# Shaping a nanobody against a Bacteroidales FMN reductase-like protein

The surface our nanobody covers combines helices, strands and the loops beside them, with aromatic and aliphatic side chains set among charged ones. It belongs to an NADPH-dependent FMN reductase-like domain-containing protein from Bacteroidales.

Here is the target: MKIVILTGSPRKKGNSNYLAEQFAKGANNAGHEVFVFDCVKQKVGGCLACDFCEMNGPCSQKDDFTNILRPQLETADMIVLVSPIYYYGLSSQLKAVIDRFYALNGSMRNKKSALLVTMADTNNATAFSAVDYYHALGRYLGWKNVGEVIGKGLWGKADALGSPAANNAYELGKSL

And here is the starting nanobody: EVQLVESGGGLVQAGGSLRLSCVASGITISSNMMAWYRQPPGNERDWVATIFESNALYADSVKGRFTVSRDNAKNTLYLQMNSLEPEDTATYYCWDYDNQIWGQGTLVTVSS

Structure prediction before any mutation:
């Protein structure tokens, strides 16, 4: 199947991006097609609430969301959200991309999904609000949640290497 | 050794009920964020329910029919499944978010 991974880390070599790499490696080994979109590096503006697209049409913004990501999303079977936990939520850069789903709302329905998040905190209460948000988003879009990986206690660059979370991300991708 | 062991699966007619158990050993799960997933034959795992402290979240397909709970004295997670339907047929797994481990699974078959 075709899998689109949305990465929201400001750090190119951050721990959450490493989880995305491990997931992609596992999914590729299982014979799936993986497309990775860097929500931070690419030029994506937040939704302007202009309603030009009427939830199912061209977006007024001709940025990397429209020109690069949208064609990939329209054909995707699965969406993987990847982010550090910042202030109990997903990164602002990933959220900006999620808000742009409005232009292709119908096309975003009924996909498979997964969540990969990282945090410095070791207490899952810090991640609970982000997980609850992801579940609510999935309910609205009719997504089939196939797995969640929470990498906790990951402070510095490269702390995810060899971690249980990195292995779980790989195995989740491979199990598809 | 740390492990999760599910039990309570079996064959049941549509409209029936089952209660699944997930017993933890080598760890204490009383304060852990825990989940139930299920894997229908020939498909990927699908999220069913999550519990943390007194809060519970459910997939829309099971809301109102399934209840996740735990007994801290027995170090056990439960899934009460009521009004079972053939589409509930799957292998059910428990997941511990804190230790990031899966159980071995228990098969539930719902006949029409």
């Amino acid at each position: 199947m075709k899998i689109v991974i949305l990465t929201g880390s400001p750090r190119k070599k951050g721990n959450s991006n490493y989880l995305a790499e491990q997931f992609a490696k596992g999914a590729n080994n299982a014979g799936h097609e993986v497309f990775v979109f860097d929500c931070v590096k690419q030029k994506v503006g937040g939704c302007l609430a202009c309603d030009f697209c009427e939830m199912n049409g061209p977006c007024s913004q001709k940025d990397d969301f429209t020109n690069i990501l949208r064609p990939q999303l329209e054909t995707a079977d699965m969406i993987v959200l990847v982010s550090p936990i910042y202030y109990y939520g997903l990164s602002s850069q990933l959220k900006a991309v999620i808000d742009r789903f409005y232009a292709l709302n119908g096309s975003m329905r009924n996909k498979k999904s997964a969540l990969l998040v990282t945090m410095a905190d070791t207490n899952n209460a810090t991640a609970f609000s982000a997980v609850d948000y992801y579940h609510a988003l999935g309910r609205y879009l009719g997504w089939k949640n196939v797995g969640e990986v929470i990498g906790k206690g990951l402070w510095g660059k490269a702390d995810a290497l060899g971690s249980p979370a990195a292995n779980n991300a790989y195995e989740l991708g491979k199990s598809l | 050794e740390v492990q999760l062991v599910e039990s309570g699966g079996g064959l049941v007619q549509a409209g029936g009920s089952l209660r699944l158990s997930c017993v933890a050993s080598g760890i204490t799960i009383s304060s852990n964020m825990m989940a139930w997933y299920r894997q229908p034959p020939g498909n990927e795992r699908d999220w069913v329910a999550t519990i943390f402290e007194s809060n519970a979240l459910y997939a829309d397909s099971v809301k109102g029919r399934f209840t996740v709970s735990r007994d801290n004295a027995k170090n056990t997670l439960y899934l009460q499944m009521n009004s079972l339907e053939p589409e509930d047929t799957a292998t059910y797994y428990c997941w511990d978010y804190d230790n990031q481990i899966w159980g071995q699974g228990t098969l539930v078959t719902v006949s029409s």

Every structure we discuss is a prediction, and every effect on binding is computed from those structures, not measured. Numbering runs sequentially along each chain, without an antibody scheme. Mutations are always in the binder, and residues numbered above 100 here are the target's. Each round is compared with the working design, the best we have so far.

## Round 1: Positions 50, 55 and 97

We begin with Thr50 to Glu and Asn55 to Phe in CDR2, plus Tyr97 to Phe in CDR3. The starting nanobody has no reliable placement on the target, so we cannot say what these residues touch. The variant is a poorer predicted binder. Its placement is uncertain too, leaving no contacts to explain the result.

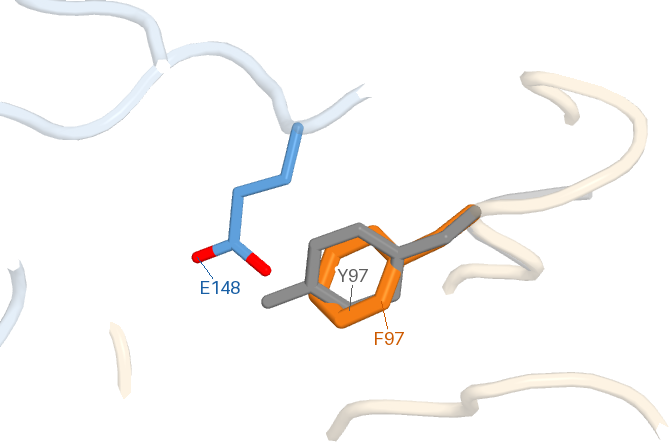
Tyr97 to Phe near the target's Glu148, with the old binder laid onto the new pose, the old side chain gray, the new one orange and the target blue. The close-ups each come from a single predicted structure, whose polar contacts are dashed; the discussion ignores those that don't recur across predictions.

## Round 2: Positions 58, 95 and 98

Again from the start, we make Tyr58 to Glu in CDR2, with Trp95 to Asn and Asp98 to Trp in CDR3. None has known contacts yet. This too gives a poorer predicted binder. The model still finds no convincing pose, and we cannot single out a cause.

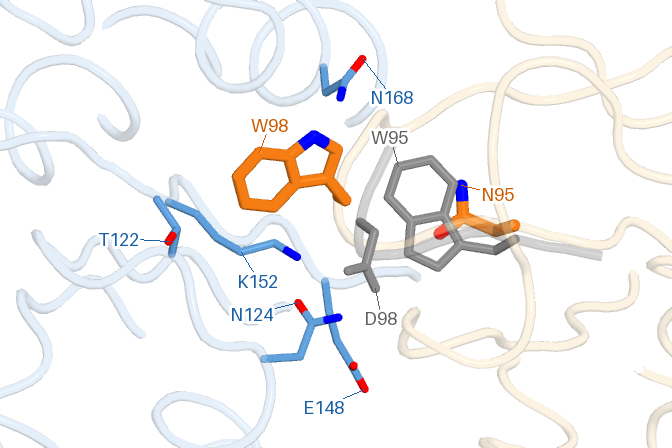
Asp98 to Trp and Trp95 to Asn, with the target's Asn124, Glu148, Lys152 and Asn168.

## Round 3: Position 100

Next comes Gln100 to Tyr in CDR3, where the old contacts are likewise unknown. The result is a better predicted binder, and it becomes the working design.

Now we have a pose to read. Tyr100 hydrogen-bonds to the target's backbone at Ile150 and Lys152, and rests against Ile150, Pro164 and Ala165. Tyrosine probably suits this spot because it offers both a ring for the nonpolar patch and a hydroxyl for the backbone beside it.

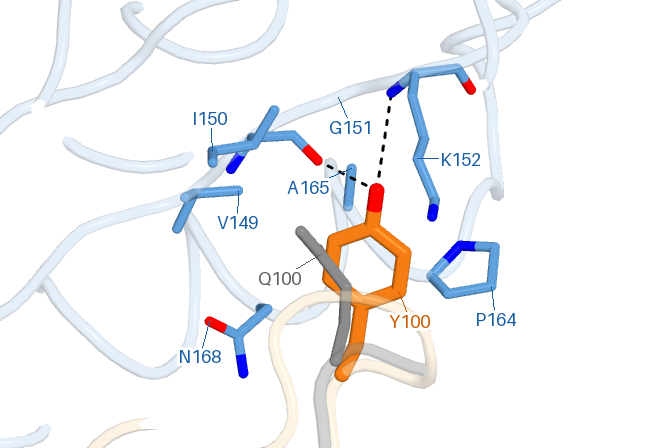
Gln100 to Tyr, with the target's Ile150, Lys152, Pro164 and Ala165.

## Round 4: Positions 52, 57 and 100

We combine Phe52 to Glu, Leu57 to Glu and Tyr100 to His. In CDR2, Phe52 lies against the target's Asn124, Ala125 and Phe128, and Leu57 against Phe128, Asp132 and His135. Tyr100 holds the patch we just saw.

We get a far poorer predicted binder, with no dependable pose. Making both loops more polar may cost too much packing, though the three effects cannot be separated.

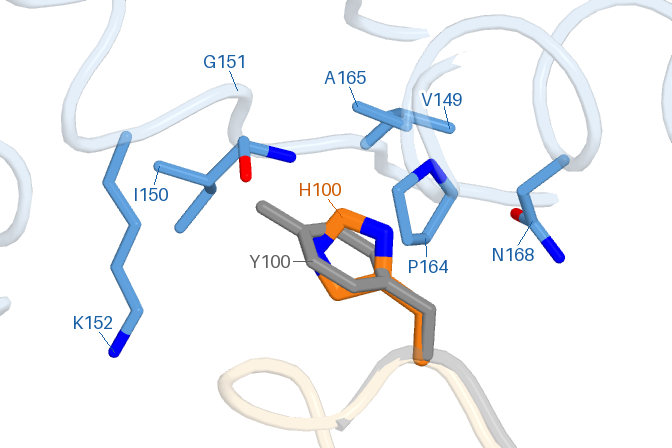
Tyr100 to His, laid onto the earlier pose beside the target's Ile150, Pro164 and Ala165.

## Round 5: Position 55

Asn55 leans on the target's Phe128, and here we try Asn55 to Gly. The variant is a far poorer predicted binder and can no longer be placed with confidence. That one contact hardly explains so large a drop. Glycine's flexibility may also loosen CDR2.

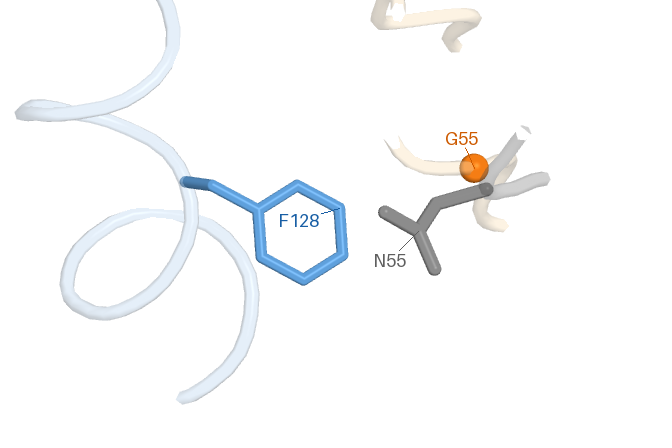
Asn55 to Gly, beside the target's Phe128.

## Round 6: Position 55 again

At the same spot against Phe128, we make Asn55 to Arg. It comes out as an about equally good predicted binder, so the working design keeps Asn. Arg55 preserves the packing and adds a salt bridge to the target's Asp132. Perhaps the cost of ordering a long, flexible side chain offsets that pairing.

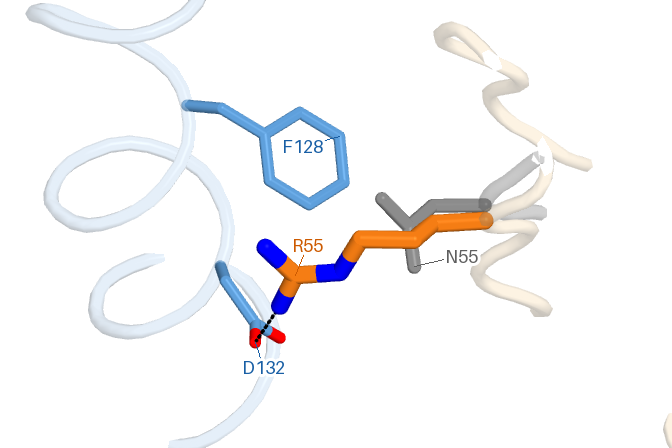
Asn55 to Arg, with the target's Phe128 and Asp132.

## Round 7: Position 97

The mutation is Tyr97 to Trp. This CDR3 tyrosine hydrogen-bonds to the target's Glu148 and packs against both Glu148 and Ile150. With tryptophan, the nanobody is a far poorer predicted binder, and its pose becomes uncertain. The site seems to need tyrosine's particular shape and hydroxyl, which a larger ring system cannot reproduce.

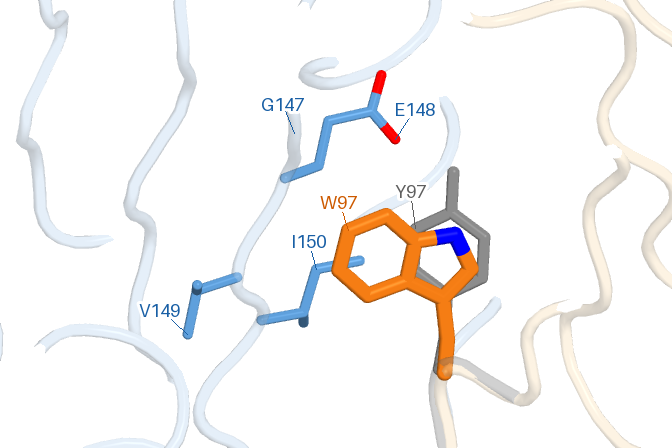
Tyr97 to Trp, with the target's Glu148 and Ile150.

## Round 8: Position 58

Tyr58 only grazes the target's Arg139. We change Tyr58 to Arg and get neither a better nor a poorer predicted binder, so Tyr stays. Arg58 finds no lasting partner, and the binder's Leu57 slips off His135. This side chain appears to sit outside the core of the interface.

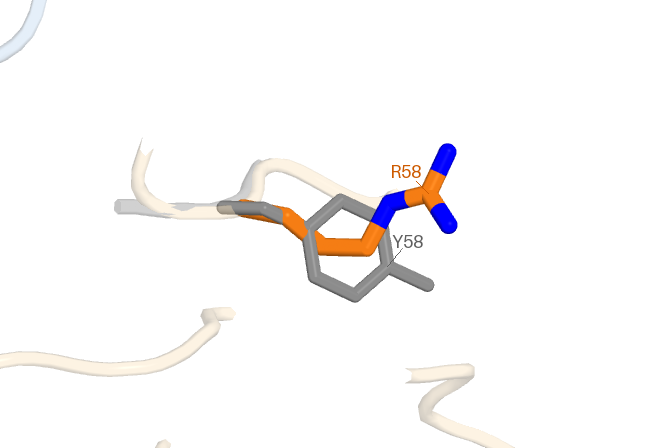
Tyr58 to Arg, with no target residue close enough to draw.

## Round 9: Position 58 again

Now the opposite charge, Tyr58 to Asp, replaces that same light touch on Arg139. Again the variant is a comparable predicted binder, and we keep Tyr. Asp58 merely brushes Arg139 and forms no salt bridge. Charge probably matters little at this distance from the target.

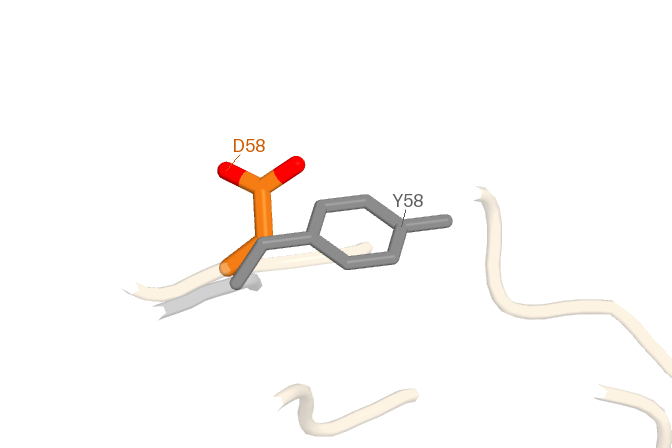
Tyr58 to Asp, with no target residue within drawing range.

## Round 10: Positions 33, 97 and 98

This round brings Met33 to Val, Tyr97 to Glu and Asp98 to Glu. Met33, in CDR1, packs against the target's Asn124, Phe128, Val131 and Ile150. Tyr97 engages Glu148 and Ile150, while Asp98 hydrogen-bonds to Asn124 and forms a salt bridge with Lys152.

Together they make a far poorer predicted binder, without a trustworthy pose. Valine has less reach than methionine, Glu97 would face the like-charged Glu148, and Glu98 may overshoot its partners. Any of these could contribute.

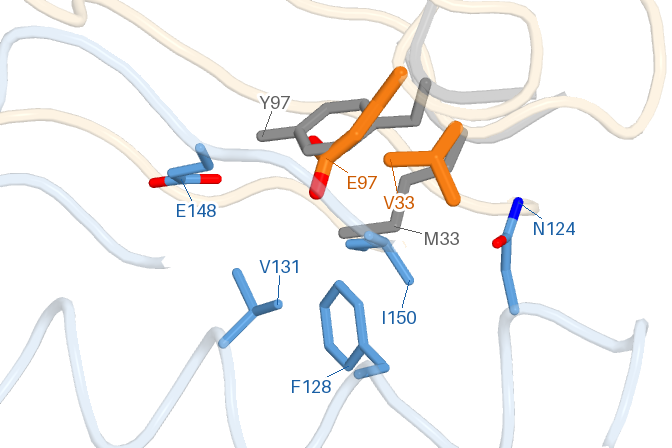
Tyr97 to Glu and Met33 to Val, laid onto the earlier pose by the target's Phe128, Val131, Glu148 and Ile150.

## Round 11: Positions 52, 97 and 100

Three aromatic residues change: Phe52 to Trp, Tyr97 to Pro and Tyr100 to Phe. They currently cover the target's Phe128, Glu148 and Ile150, among others. The outcome is a far poorer predicted binder whose placement is unresolved. Two hydroxyls vanish, proline constrains CDR3 and tryptophan adds bulk, so there are several plausible causes.

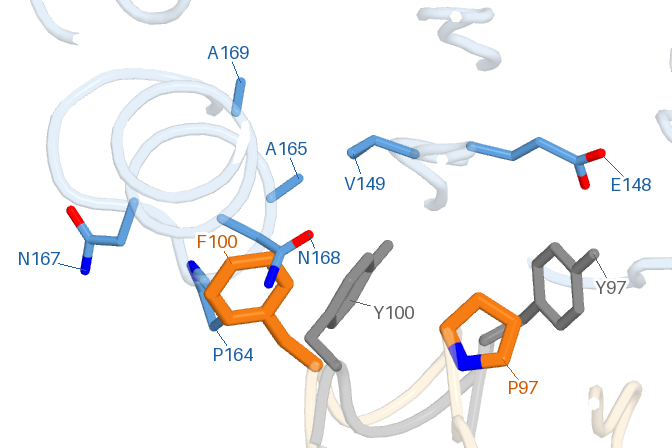
Tyr100 to Phe and Tyr97 to Pro, laid onto the earlier pose by the target's Glu148, Pro164 and Asn168.

## Round 12: Position 98

Asp98 to Asn keeps the shape but removes the charge of the residue that links the target's Asn124 and Lys152. This small change yields a far poorer predicted binder, and the pose is lost. Asparagine can still form hydrogen bonds, so the salt bridge to Lys152 is probably what matters.

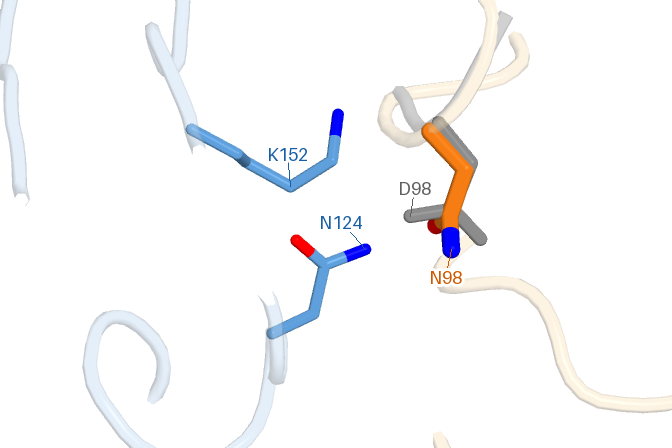
Asp98 to Asn, with the target's Asn124 and Lys152.

## Round 13: Positions 52, 57 and 100 again

We try Phe52 to Val, Leu57 to Ile and Tyr100 to Phe. The first two old residues share the target's Phe128, and the third bonds to the backbone at Ile150 and Lys152.

Once more we have a far poorer predicted binder with no settled pose. All three replacements are hydrophobic, so that property alone seems insufficient. The missing ring at 52, the new branching at 57 and the missing hydroxyl at 100 are all candidates.

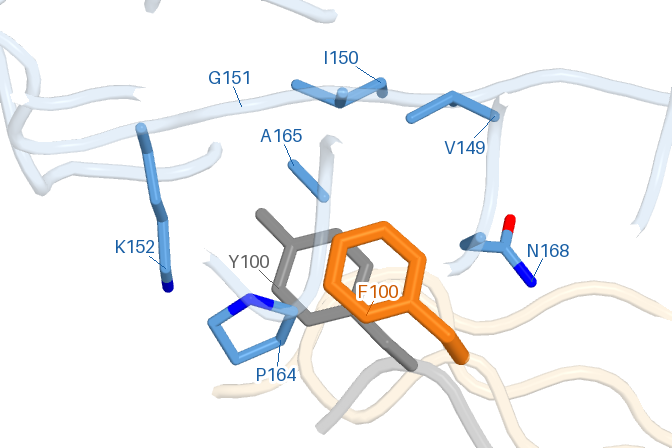
Tyr100 to Phe, with the target's Ile150, Lys152, Pro164 and Ala165.

## Round 14: Position 57

Leu57 to Asp puts a charge where leucine packs against the target's Phe128, Asp132 and His135. The variant is a better predicted binder and takes over as the working design.

Asp57 forms a salt bridge with Arg139, and both hydrogen-bonds to and packs against His135. The binder's Thr50 now reaches His135, and Tyr58 gains a backbone hydrogen bond with Arg139. These gains apparently outweigh the nearby negative charge of Asp132. Round 4 also placed an acid here, but a longer one, alongside two other mutations.

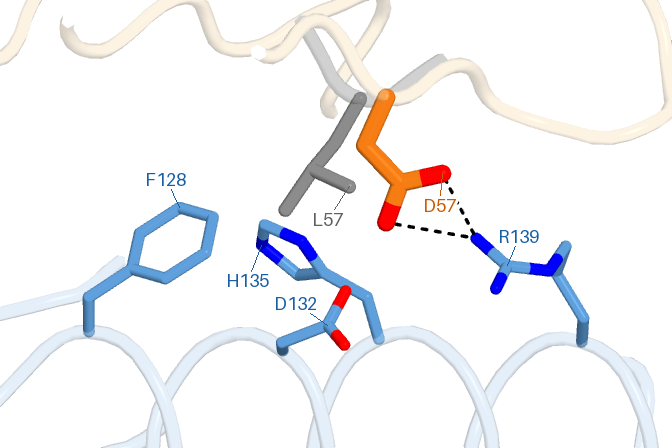
Leu57 to Asp, with the target's Phe128, Asp132, His135 and Arg139.

## Round 15: Position 50

Thr50 now rests on the target's His135, and we make Thr50 to Gln. That leaves us with a far poorer predicted binder. Gln50 still touches His135, but the binder's Met33 loses its contact with Phe128. The longer side chain may disturb the packing around it.

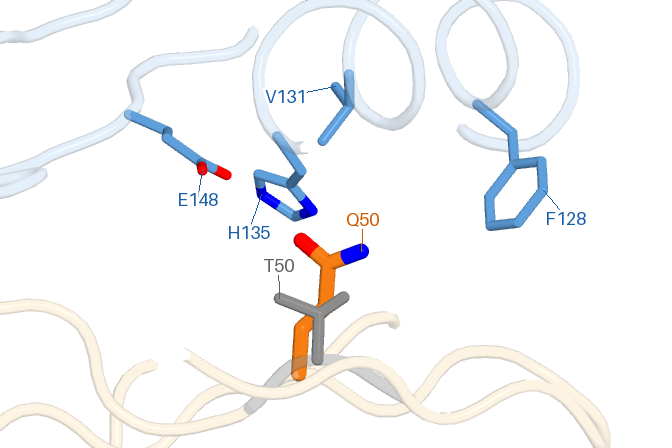
Thr50 to Gln, with the target's Phe128, Val131 and His135.

## Round 16: Position 100

We make Tyr100 to Asp. In the current pose, the tyrosine bonds to the backbone of the target's Ile150 and covers Ile150, Pro164 and Ala165. A far poorer predicted binder results.

Asp100 trades all of that for a hydrogen bond to Asn168. The binder's Trp95 moves from Asn168 to Glu148, and Asp98 loses its salt bridge to Lys152. New hydrogen bonds, from Tyr37 to Glu148 and between Tyr97 and Lys152, do not compensate. A small acid is likely a poor cover for this nonpolar patch.

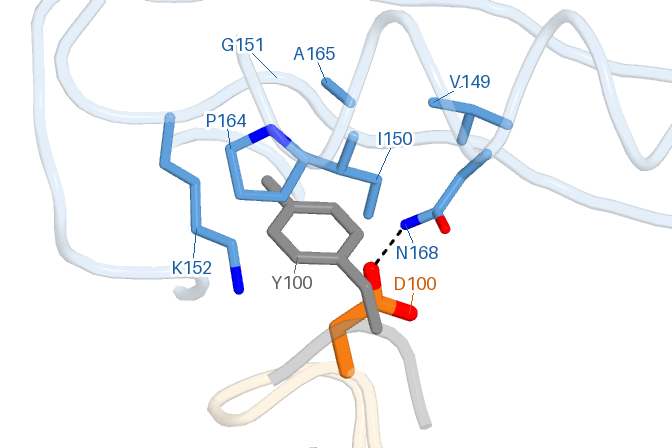
Tyr100 to Asp, with the target's Ile150, Pro164, Ala165 and Asn168.

## Round 17: Position 97

Tyr97 to Lys places a positive charge where tyrosine bonds to the target's Glu148 and packs on Ile150. This variant is a far poorer predicted binder, with no reliable pose. As the tryptophan suggested, the site seems to need tyrosine's specific fit, and a complementary charge does not replace it.

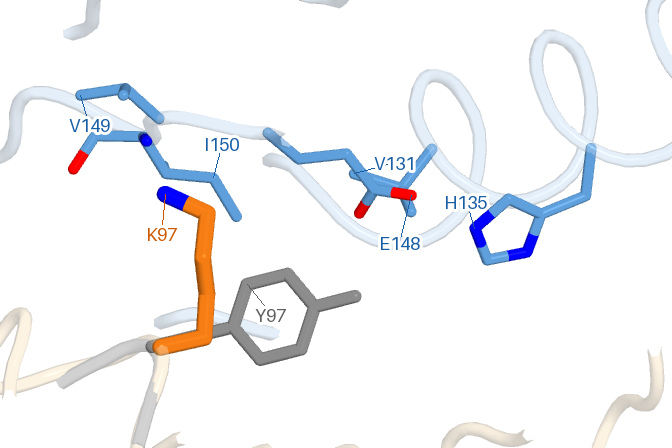
Tyr97 to Lys, laid onto the earlier pose by the target's Glu148 and Ile150.

## Round 18: Positions 54, 55 and 99

We combine Ser54 to Thr and Asn55 to Arg in CDR2 with Asn99 to Ser in CDR3. Of the old residues, only Asn55 has a steady contact, with the target's Phe128. The combination is a better predicted binder, and all three mutations enter the working design.

Arg55 forms a salt bridge with Asp132, while Thr54 and Ser99 have no lasting target contacts. The binder's Phe52 shifts from Asn124 and Ala125 to Val131 and Asp132, and Glu53 settles against Phe128. Arginine may now ease the repulsion between Asp57 and Asp132. But it made no clear difference alone in round 6, so no single mutation can take the credit.

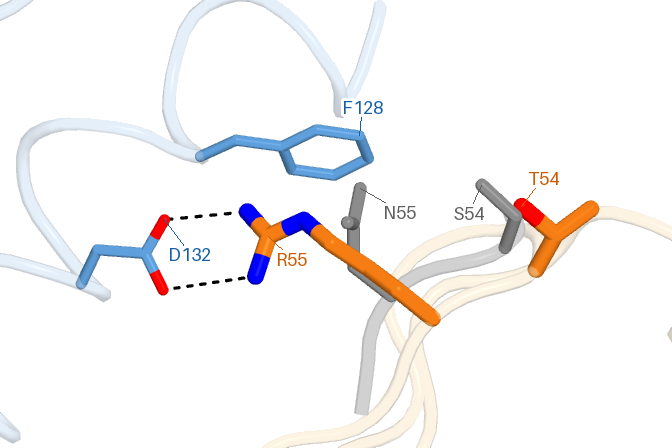
Asn55 to Arg and Ser54 to Thr, with the target's Phe128 and Asp132.

## The best design

The best design overall carries Ser54 to Thr, Asn55 to Arg, Leu57 to Asp, Asn99 to Ser and Gln100 to Tyr. It is a far better predicted binder than the start, although its modelled interface is only moderately confident.

Here is its sequence: EVQLVESGGGLVQAGGSLRLSCVASGITISSNMMAWYRQPPGNERDWVATIFETRADYADSVKGRFTVSRDNAKNTLYLQMNSLEPEDTATYYCWDYDSYIWGQGTLVTVSS

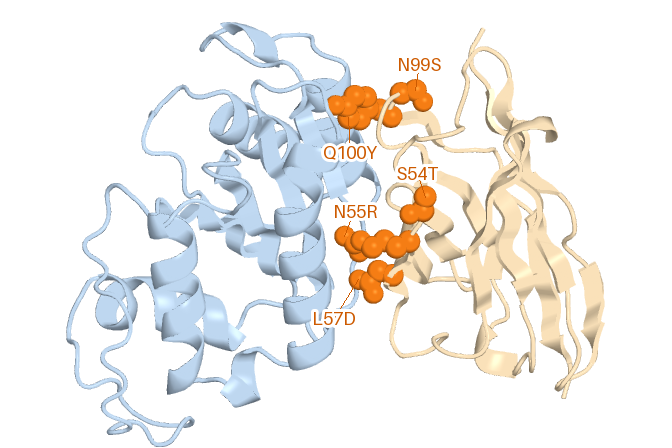
The whole final complex, with the target pale blue, the binder pale orange and the side chains that differ from the start as orange spheres.

## What this target wants

In CDR3, the predictions favor tyrosine at 100 over the target's Ile150, Pro164 and Ala165, tyrosine at 97 against Glu148, and aspartate at 98 paired with Lys152.

Along the helix running from the target's Phe128 to Arg139, they favor aspartate at 57 for His135 and Arg139, and a compact threonine at 50. Arginine at 55 pairs with Asp132, though its own benefit is uncertain. The binder's Met33 and Phe52 supply hydrophobic packing on Phe128 and Val131, but neither was changed alone. Untested framework contacts extend the interface, including Glu44 with the target's Lys112 and Trp47 with His135 and Asn145. Position 58 tolerates either charge.

The predictions argue against glycine at 55, glutamine at 50, tryptophan or lysine at 97, a neutral amide at 98 and a small acid at 100. They favor charges that can reach a partner while leaving the aromatic packing intact.